Client: The target is the protein with UniProt accession Q960A1, with this sequence: LKGDRIELLLPKNIDQFKKFKKDRTVISSGLITRFVSTRNPKEFSQKWISTKYVKEFNEITVNKDSVVVGAALNIQKMADTLTSSLSINIGKEIDSFIQKFSSPQIANFATWTGAIISGAKSSLSVSDLLILFNVLDAKLTLLNNSGELTQVAIEEFAEKKLFATHTIVNAIFSRSLTGFLFCLKLGETSEQDSTNFNFAALVGNQVSRIFVGLGGQPKRLTSLEVHIDAL

The starting antibody Fv is: VH: EVQLVQSGGGLVKPGGSLRLSCAASGFTFSEYAMNWVRQAPGKGLEWVSYIWSSSSMKYYADSVKGRFTISRDNAKNSLYLQMNSLRAEDTAVYYCARGYLDYYYGMDVWGQGTMVTVSS VL: DIQMTQSPSSVSASIGDRVTITCQASQSISSLLAWYQQKPGKAPKLLIYAASSLQSGVPSRFSGSGSGTYFTLTISSLQAEDFAVYFCQQSYKKPWTFGGGTKVDIK

Structure prediction before any mutation:
């Protein structure tokens, strides 16, 4: 009839976040991470952790070879960072593509991590942000329950379902990517923004990357990549 | 032109302290992660510590946790390793090395090394 | 911790020989492996990053391959300046760990 009190934890840095996270399974929805206690399942409904104020999850680092985007940043901030940090041909397509699948209002509030986790969990949906991360060869820095950091490609994150046991700290994109990025989405008519099919290709780079989204994780078209690279 | 120049080594008794310094030049220091790596005489390489470009994340090998502290001053283009409660097994040449937040890239610039000897 | 096992521990070779050094990880490290060369009294020098990417300024006779748990460094035609100790290093998970080294000596 009436709800129980929810404890919301607001860590200010990753060390505080690690302390709150210890011995818990991560259930993340972007800005707020909900934990499942491994010893008492009833407790997970009472405790939530926000990443909004974690300093390390809000950082952006741009160096000569890479750009790093913190996990708590919204989609628009990530898009702006990538557009200004990557080559002009790639940045223009990123900006154009994100405007096609996310309204300005949503992009300024939703985290990119929430969108990525939602896409990686789905066996049936087509995710526009996930295919963008795949074509750009994004890497994720992950934090496990023991406070250890690893880095994995976006494909491994989704394939191994690492969203169930890890917290995303940031995403990393190479600034050495060259060539032309092309992204396409096709949705149901009359309804709205939902995507039934998407496609992303980066060509003119040293190794082409080409993906198609038909439901579930994007599929890489390695045979086509080899053919395109041979020309 | 890209350089890391080290200082601060020496002989110290067990339980003592030393602070190692590493000065960077020829690149934008604040854009890179930094490492300390050590090599005992006649032995292999052992990673010691890592710090993010912004100092927001610091990591240590288990053998030095609680005794060593990595820090940086981006305004002075300098990296430091404060070593406390030194033990004989800490005797090594210590290298600073430029790294990346992206683990894909290796440690591509190294200092000349500084000898630390911990002996009675 | 991820243990890195290098073999052989040493090899004697002549100028012009093809030399292959192997490195095995105790668990998958994807392609996050680097190779370093170290000459006596000198700092290590990065040769290969990401298992197979040649560092700028490194001669093309050096090449790396592998992924997962098994990696190789190959020197296609050994030169006088290549006599050194070679180390592999994983950067997949902290703590980062090195192999034990392979000494390449003149025969």
């Amino acid at each position: 009839l009436k709800g129980d009190r929810i404890e919301l934890l607001l860590p200010k840095n990753i060390d505080q976040f690690k302390k709150f996270k210890k011995d818990r399974t991560v259930i993340s929805s972007g800005l707020i991470t909900r934990f499942v206690s491994t010893r008492n399942p009833k407790e997970f409904s009472q405790k939530w952790i926000s990443t909004k104020y974690v300093k390390e999850f809000n950082e952006i680092t741009v160096n000569k070879d890479s750009v790093v985007v913190g996990a708590a940043l919204n989609i628009q901030k990530m898009a702006d960072t990538l557009t200004s940090s990557l080559s002009i041909n790639i940045g223009k397509e990123i900006d154009s593509f994100i405007q096609k699948f996310s309204s300005p209002q949503i992009a300024n509030f939703a985290t990119w991590t929430g969108a990525i986790i939602s896409g990686a969990k789905s066996s049936l949906s087509v995710s526009d942000l996930l295919i963008l991360f795949n074509v750009l060869d994004a890497k994720l820095t992950l934090l496990n329950n023991s406070g250890e950091l690893t880095q994995v490609a976006i494909e491994e994150f989704a394939e191994k379902k690492l969203f169930a046991t890890h917290t995303i700290v940031n995403a990393i994109f190479s600034r050495s990517l060259t060539g032309f990025l092309f992204c396409l989405k096709l949705g149901e008519t009359s309804e709205q923004d939902s995507t039934n099919f998407n496609f992303a290709a980066l060509v003119g780079n040293q190794v082409s990357r080409i993906f198609v989204g038909l439901g579930g994780q994007p599929k890489r078209l390695t045979s086509l990549e080899v053919h395109i690279d041979a020309l | 032109e890209v350089q890391l120049v080290q200082s601060g080594g020496g002989l110290v008794k067990p339980g003592g302290s030393l602070r190692l310094s590493c000065a960077a030049s020829g690149f934008t220091f604040s854009e890179y992660a930094m490492n300390w790596v050590r090599q005992a005489p006649g032995k292999g390489l052992e990673w010691v510590s890592y710090i993010w470009s912004s100092s927001s994340m610091k990591y240590y090998a288990d053998s030095v946790k609680g005794r060593f502290t990595i820090s940086r001053d981006n305004a002075k283009n300098s990296l430091y390793l404060q070593m406390n409660s030194l033990r004989a097994e800490d005797t090594a040449v210590y290298y600073c090395a430029r790294g990346y937040l992206d683990y894909y890239y290796g440690m591509d610039v190294w200092g000349q090394g500084t000898m630390v000897t911990v002996s009675s | 911790d991820i243990q890195m096992t290098q073999s052989p521990s040493s090899v004697s070779a002549s100028i012009g020989d093809r030399v292959t050094i192997t490195c095995q990880a105790s668990q998958s490290i994807s392609s996050l492996l680097a190779w370093y060369q170290q000459k006596p009294g000198k700092a290590p020098k990065l040769l290969i990053y990401a298992a197979s990417s040649l560092q700028s300024g490194v001669p093309s006779r050096f090449s790396g391959s592998g992924s997962g748990t098994y990696f190789t460094l190959t020197i296609s035609s050994l030169q006088a300046e290549d006599f050194a100790v070679y180390f592999c290093q994983q950067s997949y998970k902290k703590p980062w760990t090195f192999g034990g080294g392979t000494k390449v000596d003149i025969k």

Consultant: All structures and effects here are computed predictions, and none comes from an experiment.

Client: Numbering each chain sequentially, what does heavy E31R do?

Consultant: Predicted binding is probably weaker. Neither the start nor this CDR-H1 mutant has a reliable pose, so contacts cannot explain the effect of reversing the charge. The start remains the template.

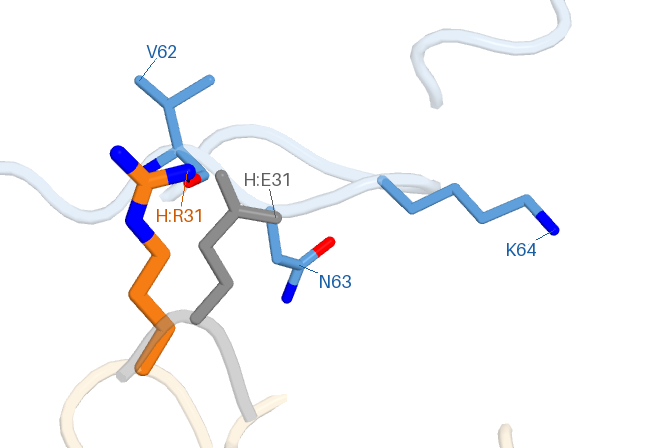
Heavy E31R is shown with the old side chain gray, the new one orange, and target Val62, Asn63 and Lys64 blue. Only one of the repeated predictions is pictured each time, with dashes for its possible hydrogen bonds; some don't hold up in repeat predictions, and the text doesn't count them.

Client: What about light Y92K, in CDR-L3?

Consultant: It is predicted to be damaging, though with some doubt. An aromatic ring gives way to a flexible, positive side chain, but the complex remains too uncertain to interpret.

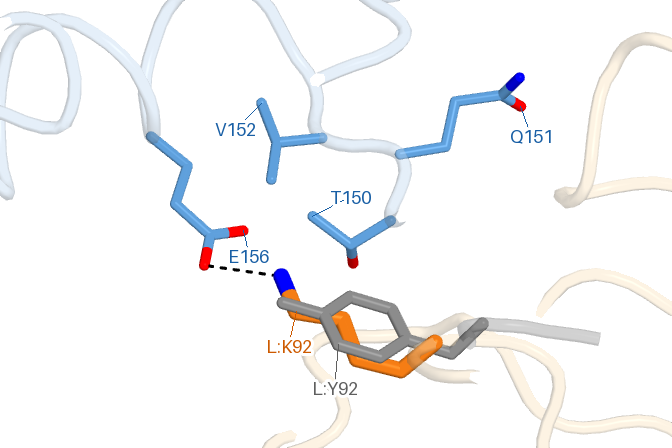
Light Y92K is shown with target Thr150, Gln151, Val152 and Glu156.

Client: And heavy E31A?

Consultant: Predicted affinity increases greatly. The antibody now has a well-defined pose, in which heavy Ala31 rests against target Asn63 and hydrogen-bonds to it through the alanine backbone. Since neither glutamate nor arginine gives such a pose, the site seems to prefer a small, neutral residue to a long one of either charge. This mutant becomes the template.

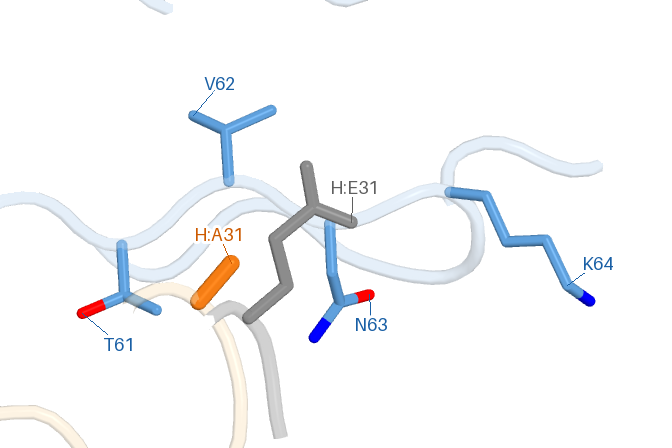
Heavy E31A appears beside target Thr61, Val62, Asn63 and Lys64.

Client: How does light K94R compare with that?

Consultant: It is predicted to destabilize the complex severely. Light Lys94, in CDR-L3, has no persistent target contact in the template, yet with arginine the pose becomes uncertain. The contacts do not explain this, and keeping the charge is evidently no guarantee.

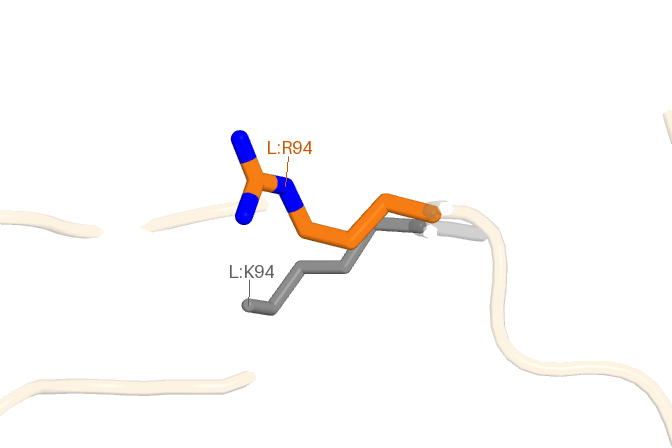
Light K94R is shown with the old binder laid onto the new pose and no target residue near enough to draw.

Client: What happens with heavy M57K, in CDR-H2?

Consultant: Predicted binding is much weaker. Heavy Met57 lies against target Ile14 and Leu149, whereas the mutant cannot be placed reliably. Lysine is similarly long and flexible, but its charged tip presumably pays a price for shedding water beside these hydrophobic residues.

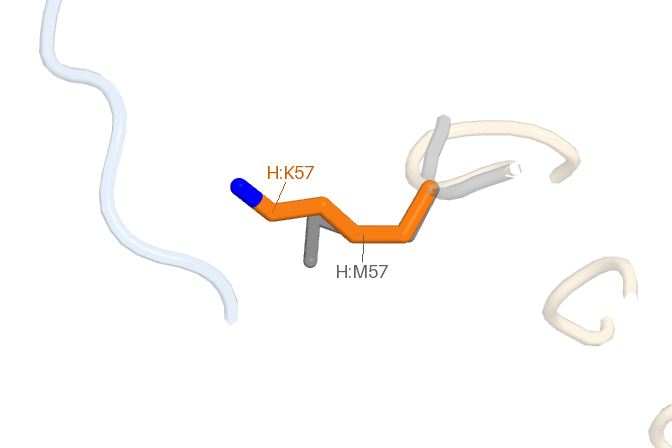
Heavy M57K is shown with the old binder overlaid on the new pose and no target residue within drawing range.

Client: And light K94T?

Consultant: This is predicted to be tolerated, with essentially no change. Unlike the lysine, light Thr94 hydrogen-bonds to the backbone of target Leu149, using both its backbone and its side chain. CDR-H2 also gains contacts, while heavy Ala31 loses its packing against target Asn63. Added hydrogen bonds need not bring a net gain, and the template keeps lysine.

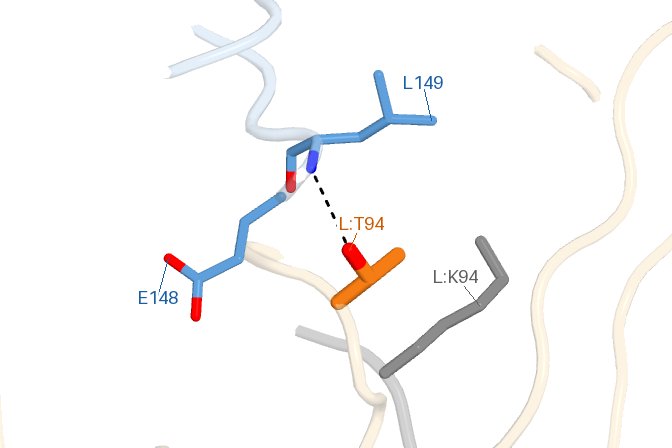
Light K94T appears with target Glu148 and Leu149.

Client: What does heavy Y103F do in CDR-H3?

Consultant: It is predicted to strengthen binding. Like the tyrosine, heavy Phe103 packs against target Gln151 and bonds to it through its own backbone, but it also reaches target Leu149. Heavy Trp52 shifts from target Glu56 to that same leucine, while heavy Tyr100 loses contact with target Asn63. Removing the hydroxyl plausibly lets a hydrophobic cluster gather around the leucine. The substitution joins the template.

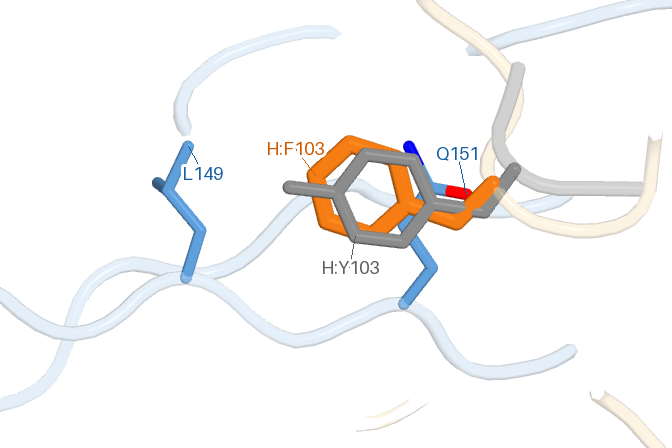
Heavy Y103F is shown with target Leu149 and Gln151.

Client: And heavy Y100S, in the same loop?

Consultant: Predicted affinity decreases sharply. Heavy Tyr100 both lies against target Asp65 and hydrogen-bonds to it, and with serine no dependable pose remains. Serine retains a hydroxyl, but likely lacks the reach and surface that the ring provides.

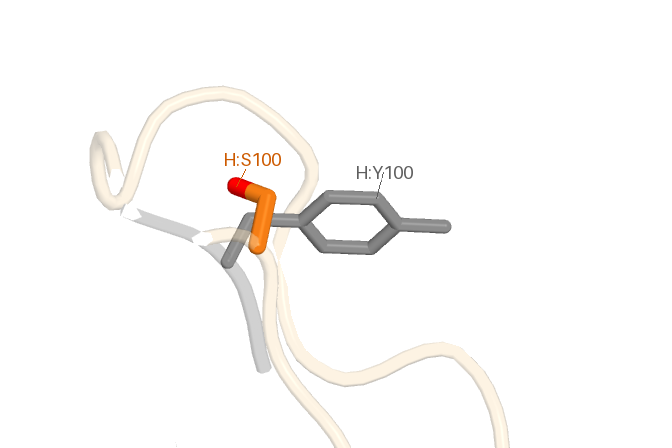
Heavy Y100S is shown with the old binder superposed on the new pose and no target residue close enough to include.

Client: How does heavy M57Y fare?

Consultant: It is predicted to weaken binding. Tyrosine keeps methionine's contact with target Leu149 but loses Ile14. Heavy Trp52 picks up that isoleucine and other contacts, yet heavy Ala31, Ser56 and Tyr59 each lose packing. A ring with a polar tip may fit this hydrophobic patch poorly.

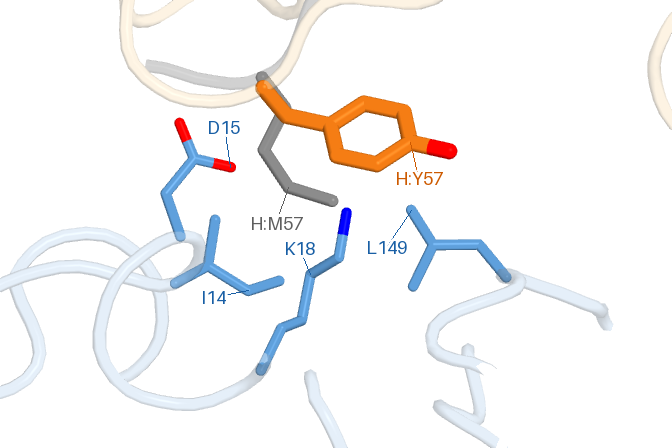
Heavy M57Y appears among target Ile14, Asp15, Lys18 and Leu149.

Client: And heavy M57W?

Consultant: Predicted binding is slightly stronger. Tryptophan retains target Ile14 and Leu149 and adds Leu143. Heavy Tyr59 also gains packing against target Glu148 and a hydrogen bond to the Leu149 backbone. Taken with lysine and tyrosine, this suggests that spanning the patch with nonpolar surface matters more than aromaticity alone. The template now carries heavy E31A/M57W/Y103F.

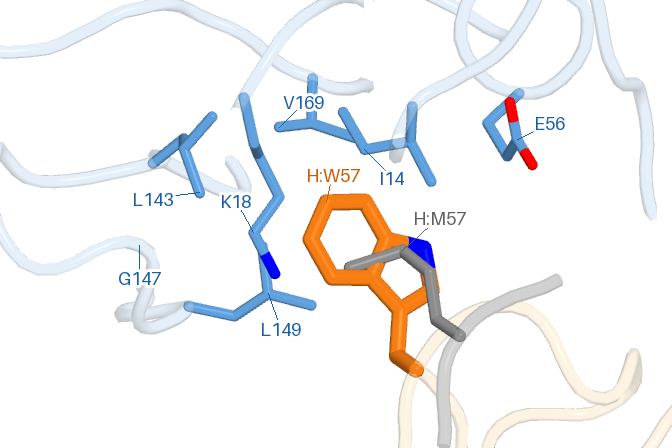
Heavy M57W is shown with target residues including Ile14, Leu143, Leu149 and Val169.

Client: What about light L32W, in CDR-L1?

Consultant: Predicted affinity decreases. Light Leu32 makes no lasting target contact, and tryptophan only grazes target Lys139, Gln151 and Ala153. Although heavy Trp57 gains target Lys18, heavy Tyr59 and Phe103 stop packing against target Leu149, and heavy Tyr105 leaves target Asp65. The added bulk may disturb the heavy chain's fit.

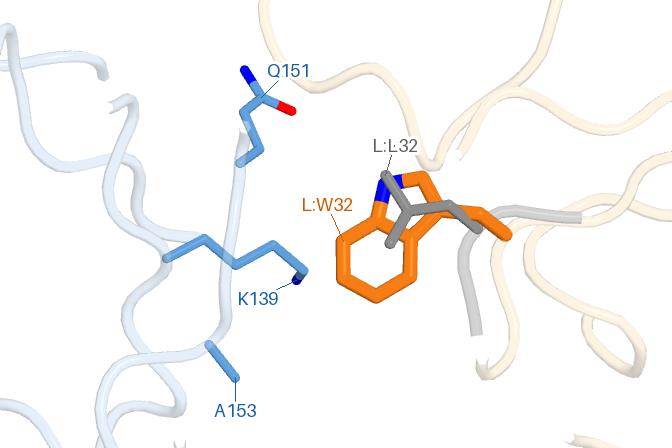
Light L32W appears with target Lys139, Gln151 and Ala153.

Client: And light L32Y?

Consultant: That is predicted to be mildly damaging. Tyrosine merely brushes target Lys139 and Gln151. The heavy chain gains some contacts and loses others, again including the packing of its Tyr59 against target Leu149. Both rings seem to rearrange the interface while offering little themselves, so leucine stays.

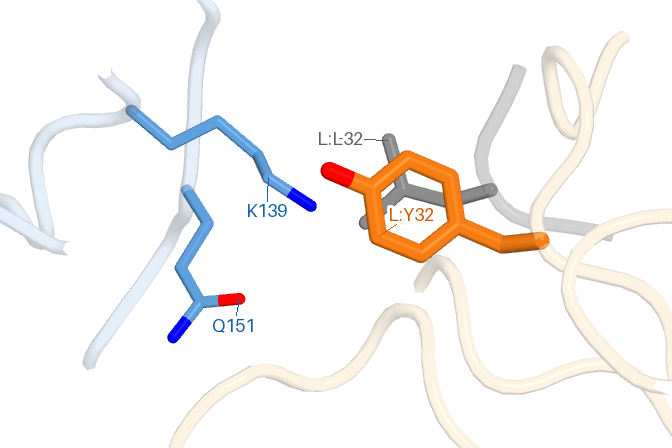
Light L32Y is shown beside target Lys139 and Gln151.

Client: What does heavy S56R do in CDR-H2?

Consultant: It is predicted to weaken binding greatly. Heavy Ser56 sits against target Glu56 and hydrogen-bonds to it, while the mutant has no trustworthy pose. Arginine might look like a natural partner for glutamate, but it is perhaps too long for a spot that serine already bridges.

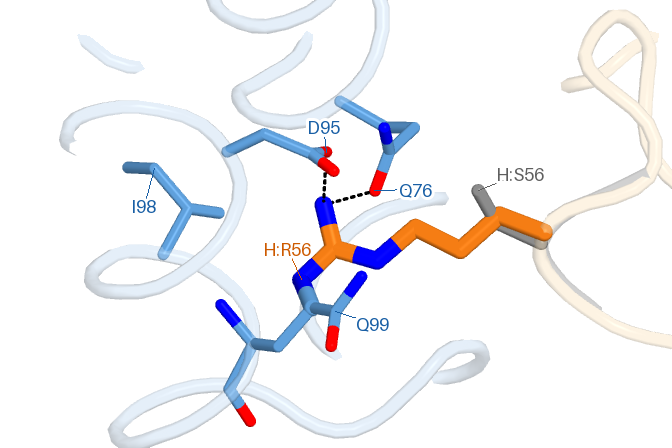
Heavy S56R is shown with the old binder laid onto the new pose, alongside target Gln76, Asp95, Ile98 and Gln99.

Client: And heavy Y105R, in CDR-H3?

Consultant: This substitution is predicted to stabilize the complex. Tyrosine only packs against target Asp65, whereas arginine keeps that contact and adds a salt bridge, the likely source of the gain. Meanwhile, heavy Trp57 trades target Leu143 for Glu56. The mutant becomes the template.

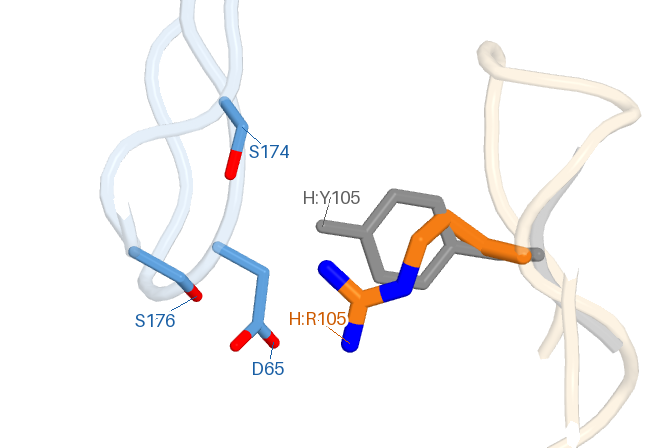
Heavy Y105R appears with target Asp65, Ser174 and Ser176.

Client: Which design ranks highest overall?

Consultant: Heavy E31A/M57W/Y103F/Y105R with the light chain unchanged, whose predicted binding is far stronger than the start's: VH: EVQLVQSGGGLVKPGGSLRLSCAASGFTFSAYAMNWVRQAPGKGLEWVSYIWSSSSWKYYADSVKGRFTISRDNAKNSLYLQMNSLRAEDTAVYYCARGYLDFYRGMDVWGQGTMVTVSS VL: DIQMTQSPSSVSASIGDRVTITCQASQSISSLLAWYQQKPGKAPKLLIYAASSLQSGVPSRFSGSGSGTYFTLTISSLQAEDFAVYFCQQSYKKPWTFGGGTKVDIK

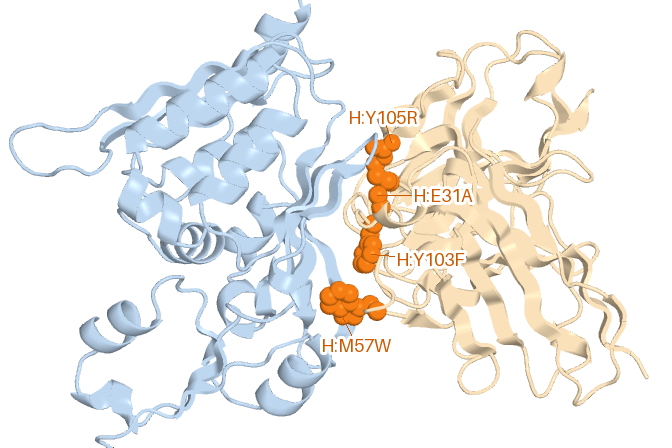
The whole final complex is shown with the target pale blue, the binder pale orange, and side chains that differ from the start as orange spheres.

Client: So what does this target want from a binder?

Consultant: The predictions favor an interface carried by the heavy chain. Around target Leu149, they favor broad hydrophobic side chains: heavy Trp52, Phe103 and Trp57, the last also covering target Ile14 and Val169. Heavy Tyr59 and, in this final model, light Lys94 hydrogen-bond to that leucine's backbone.

At target Asp65, they favor a long-reaching hydrogen-bond donor, heavy Tyr100, and a positive partner, heavy Arg105. Between these, heavy Leu101 and Phe103 use their backbones to bond to target Gln151. Small residues suit heavy 31 and 56: alanine beside target Asn63, and serine beside target Glu56.

They disfavor long charged residues at heavy 31, 56 and 57, tyrosine at heavy 57, serine at heavy 100, bulky rings at light 32, arginine at light 94 and probably lysine at light 92.